Biochemist: A tryptophan on a helix marks this site, on a DUF2742 domain-containing protein from Nocardioides bruguierae. The binder is a nanobody, numbered sequentially rather than by an antibody scheme.

The target is: MTNRTETERHSSLPAGGPGTPDEDDEVVVGPLRLRALRHAGPFWDGEGHLSDDVDVLRAWLGASRGLIEDALAWARAYQDLADDPGPAWRRRHWDQQQVLLRRLADEVSPGIEVEPALDEPPATPW

The starting nanobody is: QVQLVETGGGLVQAGGSLRLSCAASGNILGILRMGWYRQAPGKQRELVAAIDFDGKTEYADSVQGRFTISRDNAKNAVYLQMNSLTPEDTAVYFCNAKRPGPYAGGADYSYWGQGTQVTVSS

Structure prediction before any mutation:
């Protein structure tokens, strides 16, 4: 199954019998990561960016609705900025990211690795 | 692979009741919505009832108040209780399961049972 074939609207119900599943079931690959980006949701893995639909994320990650909503809000806070927010805001946003990463590590389904939270920001933030 | 096994179809008199069952097995992680569709001869397959994993339901107008969908998460099964049946409910009923993929813009997966015949005689 390719991502392209399911991004367009399909309004008709098939008339045929049982559907044939695609050959591969998708799974989270490599560590789950959080990123603050202008035009994409915050959840990423080794294959790319994950859905920002709360119910999809709950099903695939096993994390609670509240945690997922907090991560989405964390990303939206960045996306809503009009201007550079300055270093104090960037540090607080980074601190919030680390809290979210620790919560994710506690909640995700077995077998999903989450990028480790850090105690100090890297020397070059980002 | 997801397999859906339907049971409970058959012949029933008008005004009667039937209960359909559909059990899902295999790789069921991420199935967020299950439901029933039906197809009468010469007609397109239509939604009858659906239920998401939070328990929210949707019904076709033609069955509202007569049919009830329910879900047993422990058994990965859904049920359709059909009351006050009429000959216009005669159709093959198909179980459906939907699994959204995890990636943004990615494909959803849809799985179908083989169908069970419901025949309502007058």

Structural biologist: Every complex here is a computed model, and every binding outcome is a prediction, not a measurement.

Biochemist: The first trial swaps the binder's Leu32 to Phe, in CDR1. The leucine rests against target Asp55 and Val56. What is the net effect?

Structural biologist: A predicted loss in binding, with no reliable placement of the nanobody. The ring may be too bulky against that helix.

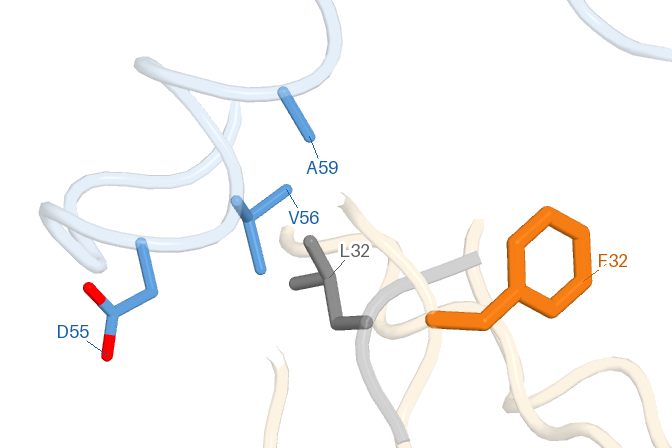
Leu32 to Phe, overlaid on the earlier pose, with the old side chain gray, the new orange, and target Asp55, Val56 and Ala59 blue. These views use one predicted model apiece and draw its polar contacts as dashes; the discussion ignores those that don't recur across predictions.

Biochemist: In CDR3, Arg99 lies against that target tryptophan, Trp60. Is Arg99 to Ala worth pursuing?

Structural biologist: No, it is predicted to bind worse. Its pose is uncertain, but alanine is probably too short to cover the ring.

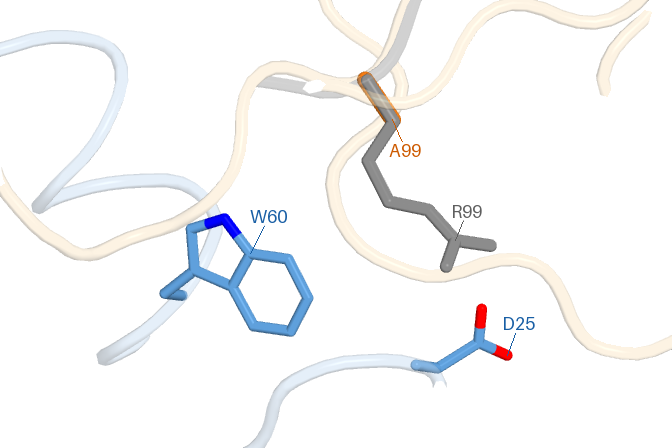
Arg99 to Ala on the earlier pose, near target Asp25 and Trp60.

Biochemist: CDR3's Pro102 also touches target Trp60, and shares a backbone hydrogen bond with Ser51. Which way does Pro102 to Ala push binding?

Structural biologist: Downward, in the prediction, and no convincing complex emerges. Proline's ring may hold the loop in shape for both contacts.

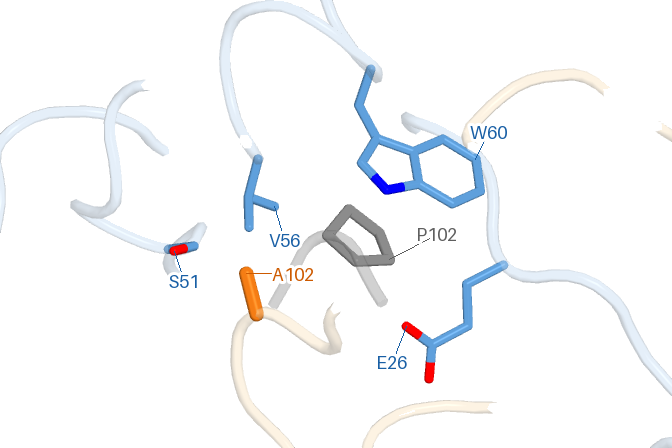
Pro102 to Ala on the earlier pose, near target Ser51 and Trp60.

Biochemist: I only have budget for improvements. Does Ala104 to Gly qualify? This CDR3 alanine contacts target His49, and their backbones hydrogen-bond.

Structural biologist: It doesn't; predicted binding goes down, and the pose is unresolved. Glycine removes a methyl group and probably loosens the loop.

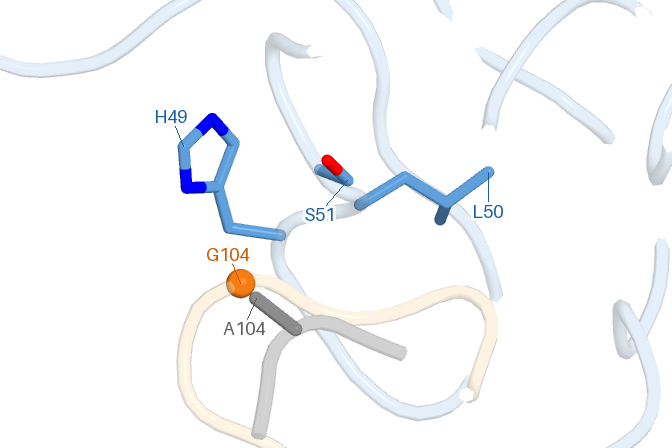
Ala104 to Gly, beside target His49, Leu50 and Ser51.

Biochemist: CDR1's Leu29 only grazes target Ala59. How does Leu29 to Arg affect the bound state?

Structural biologist: It is predicted to be stabilised, making this the best design so far. The nanobody shifts, and Arg29 lies against target Trp60 and hydrogen-bonds to the backbone of target Pro110. Binder Phe53 also gains contact with target Ala59. Arginine's reach and polar tip likely help.

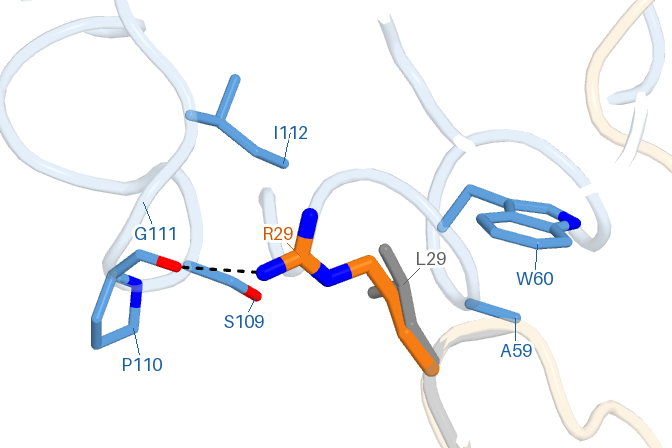
Leu29 to Arg, with the old binder on the new pose, near target Ala59, Trp60 and Pro110.

Biochemist: With Arg29 carried forward, binder Arg99 still leans on target Trp60. What is the net effect of Arg99 to Asn?

Structural biologist: A large predicted loss, with no dependable pose. Polarity alone apparently cannot replace arginine's length and charge.

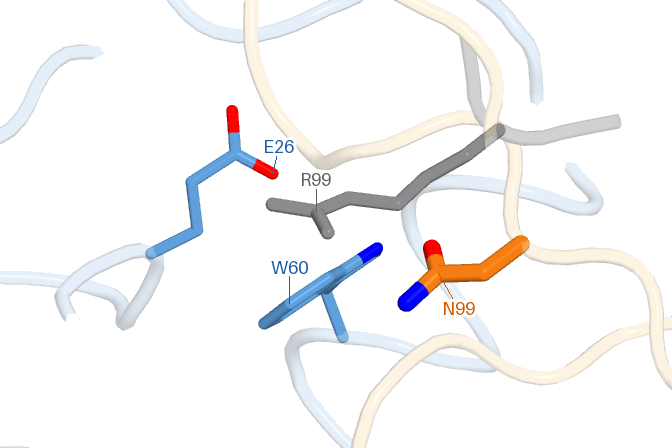
Arg99 to Asn, near target Glu26 and Trp60.

Biochemist: Is the binder's Arg29 to Ile worth pursuing? The arginine touches target Trp60 and bonds to the target's Pro110 backbone.

Structural biologist: No, modelled binding is weaker. The pose moves, and isoleucine still meets Trp60, but its side chain cannot make the hydrogen bond, which may contribute.

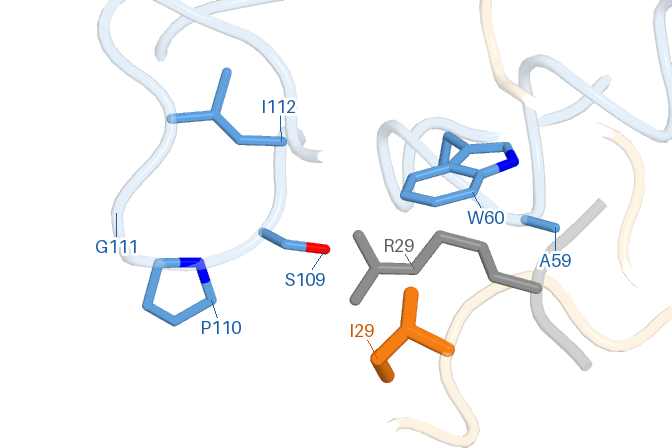
Arg29 to Ile, near target Trp60 and Pro110.

Biochemist: CDR2's Phe53 sits against target Arg58 and Ala59, while binder Pro102 meets target Glu26, Ser51 and Trp60. Where do Phe53 to Tyr and Pro102 to Tyr together push binding?

Structural biologist: Sharply downward, by prediction, leaving no trustworthy pose. Losing the proline is a plausible cause, given the alanine result, but this trial cannot separate the swaps.

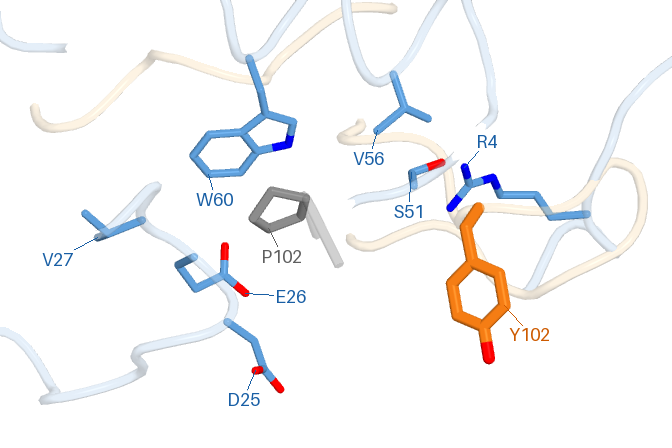
Pro102 to Tyr on the earlier pose, near target Glu26, Ser51 and Trp60.

Biochemist: CDR3's Pro100 touches target Val56, and its backbone hydrogen-bonds to Trp60. Does Pro100 to Ala earn a place in my budget?

Structural biologist: It does; predicted binding goes up, and Ala100 joins the best design so far. The hydrogen bond survives, though the Val56 contact drops out. The nanobody repositions, bringing its Asn27 against target Asp24 and into a hydrogen bond with Glu23's backbone. Perhaps a less constrained loop settles more comfortably.

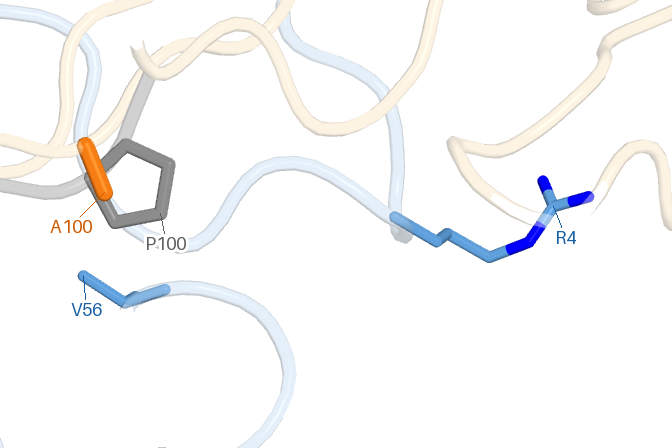
Pro100 to Ala, near target Arg4 and Val56.

Biochemist: In that design, binder Arg29 simply rests on target Trp60. What does Arg29 to His do to the bound state?

Structural biologist: It is destabilised in the model. Histidine also rests on Trp60, so the contacts don't explain the difference.

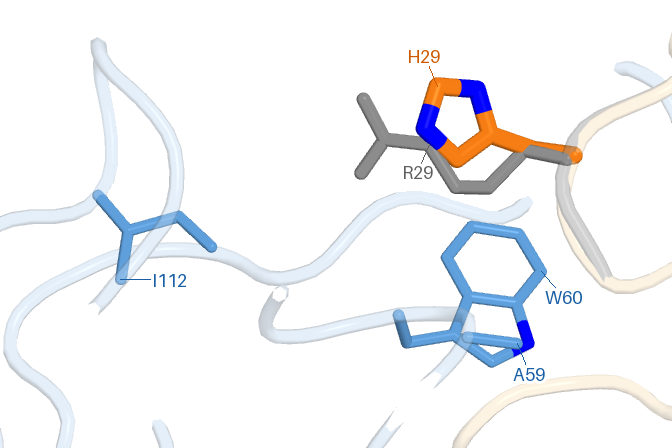
Arg29 to His, near target Ala59, Trp60 and Ile112.

Biochemist: Binder Arg99 now forms a salt bridge with target Glu26. What is the net effect of Arg99 to Glu?

Structural biologist: A large loss in predicted binding. Glu99 loses the bridge and only brushes Trp60. Binder Asn27 lets go of target Glu23 and Asp24, while binder Gln1 trades Asp24 for Asp22 and Asp25. This acidic target loop probably repels another negative charge.

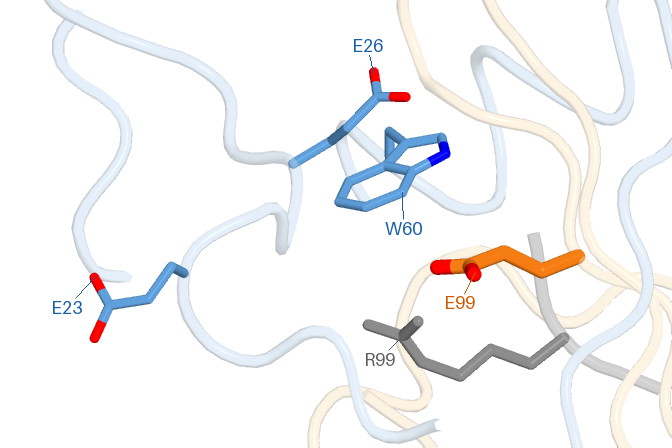
Arg99 to Glu, near target Glu23, Glu26 and Trp60.

Biochemist: CDR1's Asn27 hydrogen-bonds to target Glu23 and Asp24, and binder Ala104 still pairs backbones with target His49. Is Asn27 to Asp with Ala104 to Pro worth pursuing?

Structural biologist: Yes, it is predicted to bind far better, and both swaps enter the best design so far. Asp27 only skims target Val27 and Trp60. Pro104, lacking an amide hydrogen, gives up the backbone bond but nestles against target His49, Leu50 and Ser51.

Elsewhere, binder Arg29 and Gly30 bond to the backbones of target Val28 and Ala59 respectively, and binder Leu32 reaches Ala59. Some contacts go, including Arg99's bridge to target Glu26. Proline may stiffen CDR3 usefully, but neither swap can be credited alone.

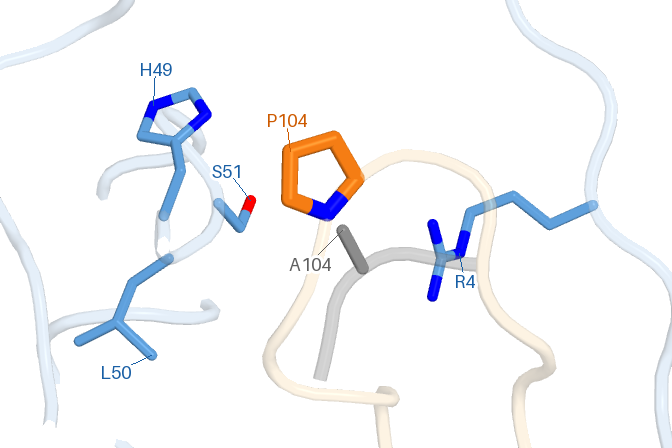
Ala104 to Pro, beside target His49, Leu50 and Ser51.

Biochemist: Binder Pro102 now sits among target Glu26, Val27, Val28 and Trp60, keeping its Ser51 bond. In which direction does Pro102 to Arg push binding?

Structural biologist: Steeply downward, the prediction says. In a shifted pose, arginine makes a salt bridge with target Asp45 and bonds to the Asp25 and Val27 backbones. But binder Arg29 loses target Val28, binder Tyr103 loses Glu26, and binder Arg99 loses its current salt bridge, with Asp25. Accommodating arginine seems to cost the surrounding interface more than it adds.

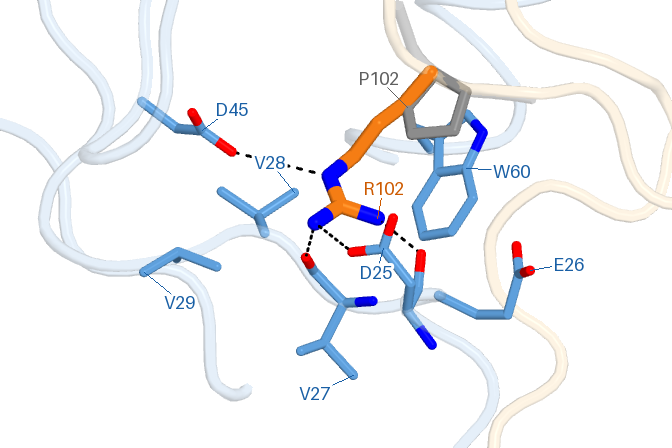
Pro102 to Arg, among target Asp25, Val27, Asp45 and Trp60.

Biochemist: Binder Leu32 covers target Asp55, Val56 and Ala59. Does Leu32 to Pro qualify as an improvement?

Structural biologist: It doesn't; computed binding falls a long way. Proline keeps Asp55 and Ala59 but misses Val56, and binder Asp52 ends up near the like-charged Asp55. Binder Arg29 and Tyr109 also lose hydrogen bonds to the target backbone. Taken with phenylalanine, this suggests the helix suits leucine's size and shape.

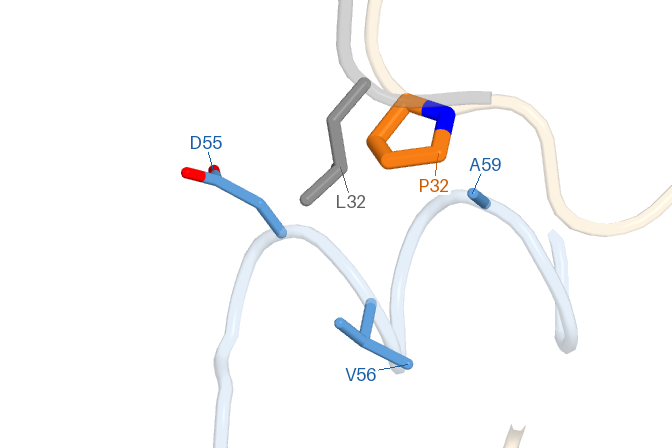
Leu32 to Pro, against target Asp55, Val56 and Ala59.

Biochemist: CDR3's Ser110 hydrogen-bonds to target Glu6 and pairs backbones with Thr7 and Arg9. Binder Pro102 lies between target Trp60 and the Glu26 loop. How do Pro102 to Phe and Ser110 to Arg together affect the bound state?

Structural biologist: It is predicted to be strongly destabilised, with no credible arrangement to inspect. Either larger side chain might crowd its surroundings, and their effects can't be separated.

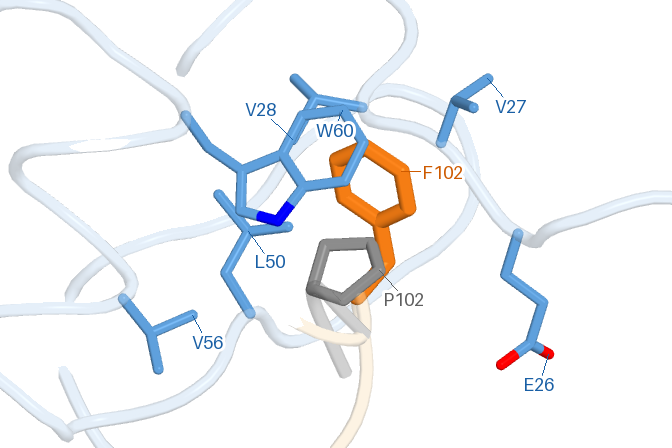
Pro102 to Phe on the earlier pose, near target Glu26, Val27, Val28 and Trp60.

Biochemist: CDR3's Tyr109 lies against target Thr7, Arg9 and Asp25 and bonds to Glu26's backbone. What is the net effect of Tyr109 to Arg?

Structural biologist: Essentially none is predicted, so tyrosine stays. The pose adjusts and arginine forms a salt bridge with Asp25, while binder Leu32 loses target Ala59 and binder Ser110 loses its bond to Glu6. The gain and losses may roughly cancel.

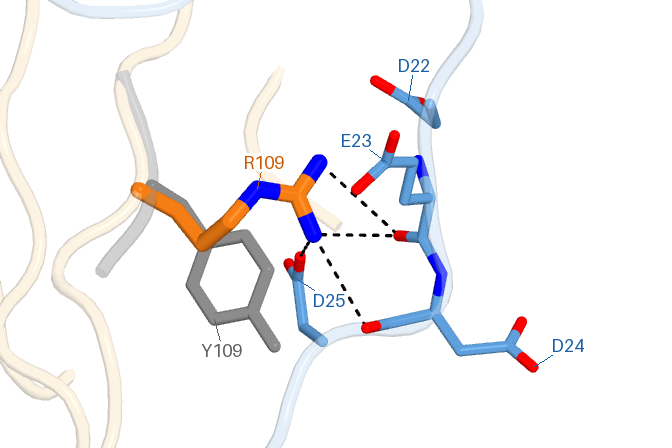
Tyr109 to Arg, with the old binder on the new pose, near target Asp24 and Asp25.

Biochemist: CDR3's Gly101 has only glancing contact with target Arg4, Val56 and Trp60, and binder Tyr109 retains those same partners. Which way do Gly101 to Met and Tyr109 to His push binding?

Structural biologist: Far downward, in the model. The nanobody moves, with Met101 against target Val27 and His109 finding no lasting partner. Binder Arg29 switches from target Val28 to Val27 and binder Pro102 gains Val29, but binder Leu32 loses Ala59 and binder Arg99 loses its Asp25 bridge. Added bulk in the loop, the missing tyrosine contacts, or both could be responsible.

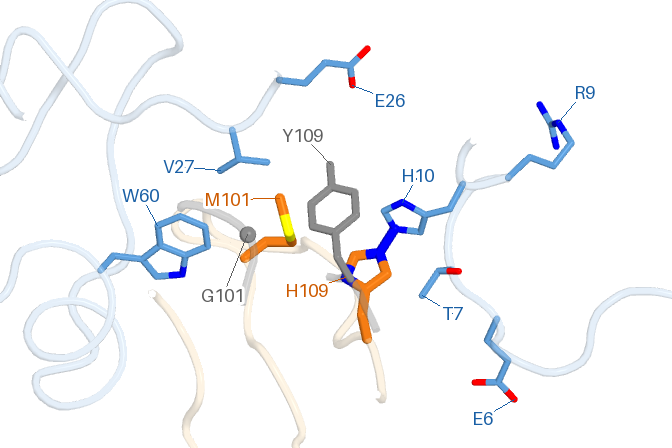
Gly101 to Met and Tyr109 to His, near target Thr7, Arg9, Glu26, Val27 and Trp60.

Biochemist: Which design comes out best overall?

Structural biologist: The one carrying Asn27 to Asp, Leu29 to Arg, Pro100 to Ala and Ala104 to Pro. Its interface is modelled with confidence, and it is predicted to bind far better than the start.

Its sequence is: QVQLVETGGGLVQAGGSLRLSCAASGDIRGILRMGWYRQAPGKQRELVAAIDFDGKTEYADSVQGRFTISRDNAKNAVYLQMNSLTPEDTAVYFCNAKRAGPYPGGADYSYWGQGTQVTVSS

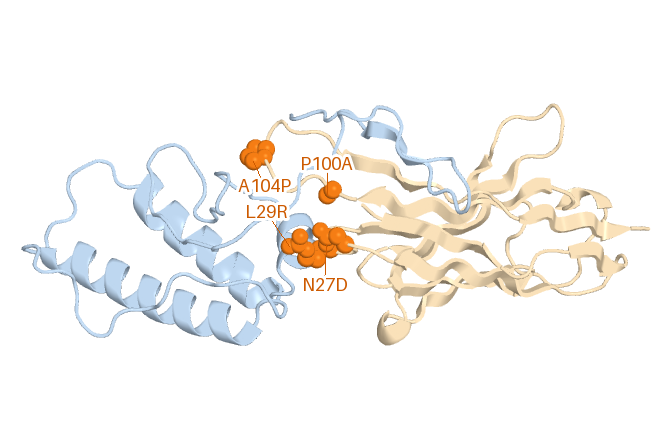
The whole final complex, with the target pale blue, the binder pale orange and side chains that differ from the start as orange spheres.

Biochemist: So what does this target want from a binder?

Structural biologist: The predictions favor surrounding target Trp60 with long arginines at binder positions 29 and 99 and a compact proline at 102. Arg99 also complements the target's acidic loop at Asp25. Against the target helix they favor leucine at 32, with binder Phe53 alongside.

Within CDR3, alanine is preferred to proline at 100, whereas proline at 104 fits against target His49 to Ser51, though its benefit is seen only together with Asp27. Binder Tyr103 bonds to target Asp45, and binder Asp108, Ser110 and Trp112 pair backbones with the target's N-terminal strand, contacts no trial tests in isolation. At 109, tyrosine and arginine fare similarly.

The predictions argue against shortening binder Arg99 or reversing its charge, replacing Pro102, putting phenylalanine or proline at 32, or using glycine at 104. They favor keeping the fit around Trp60 and the acidic loop over gaining a salt bridge that disturbs it.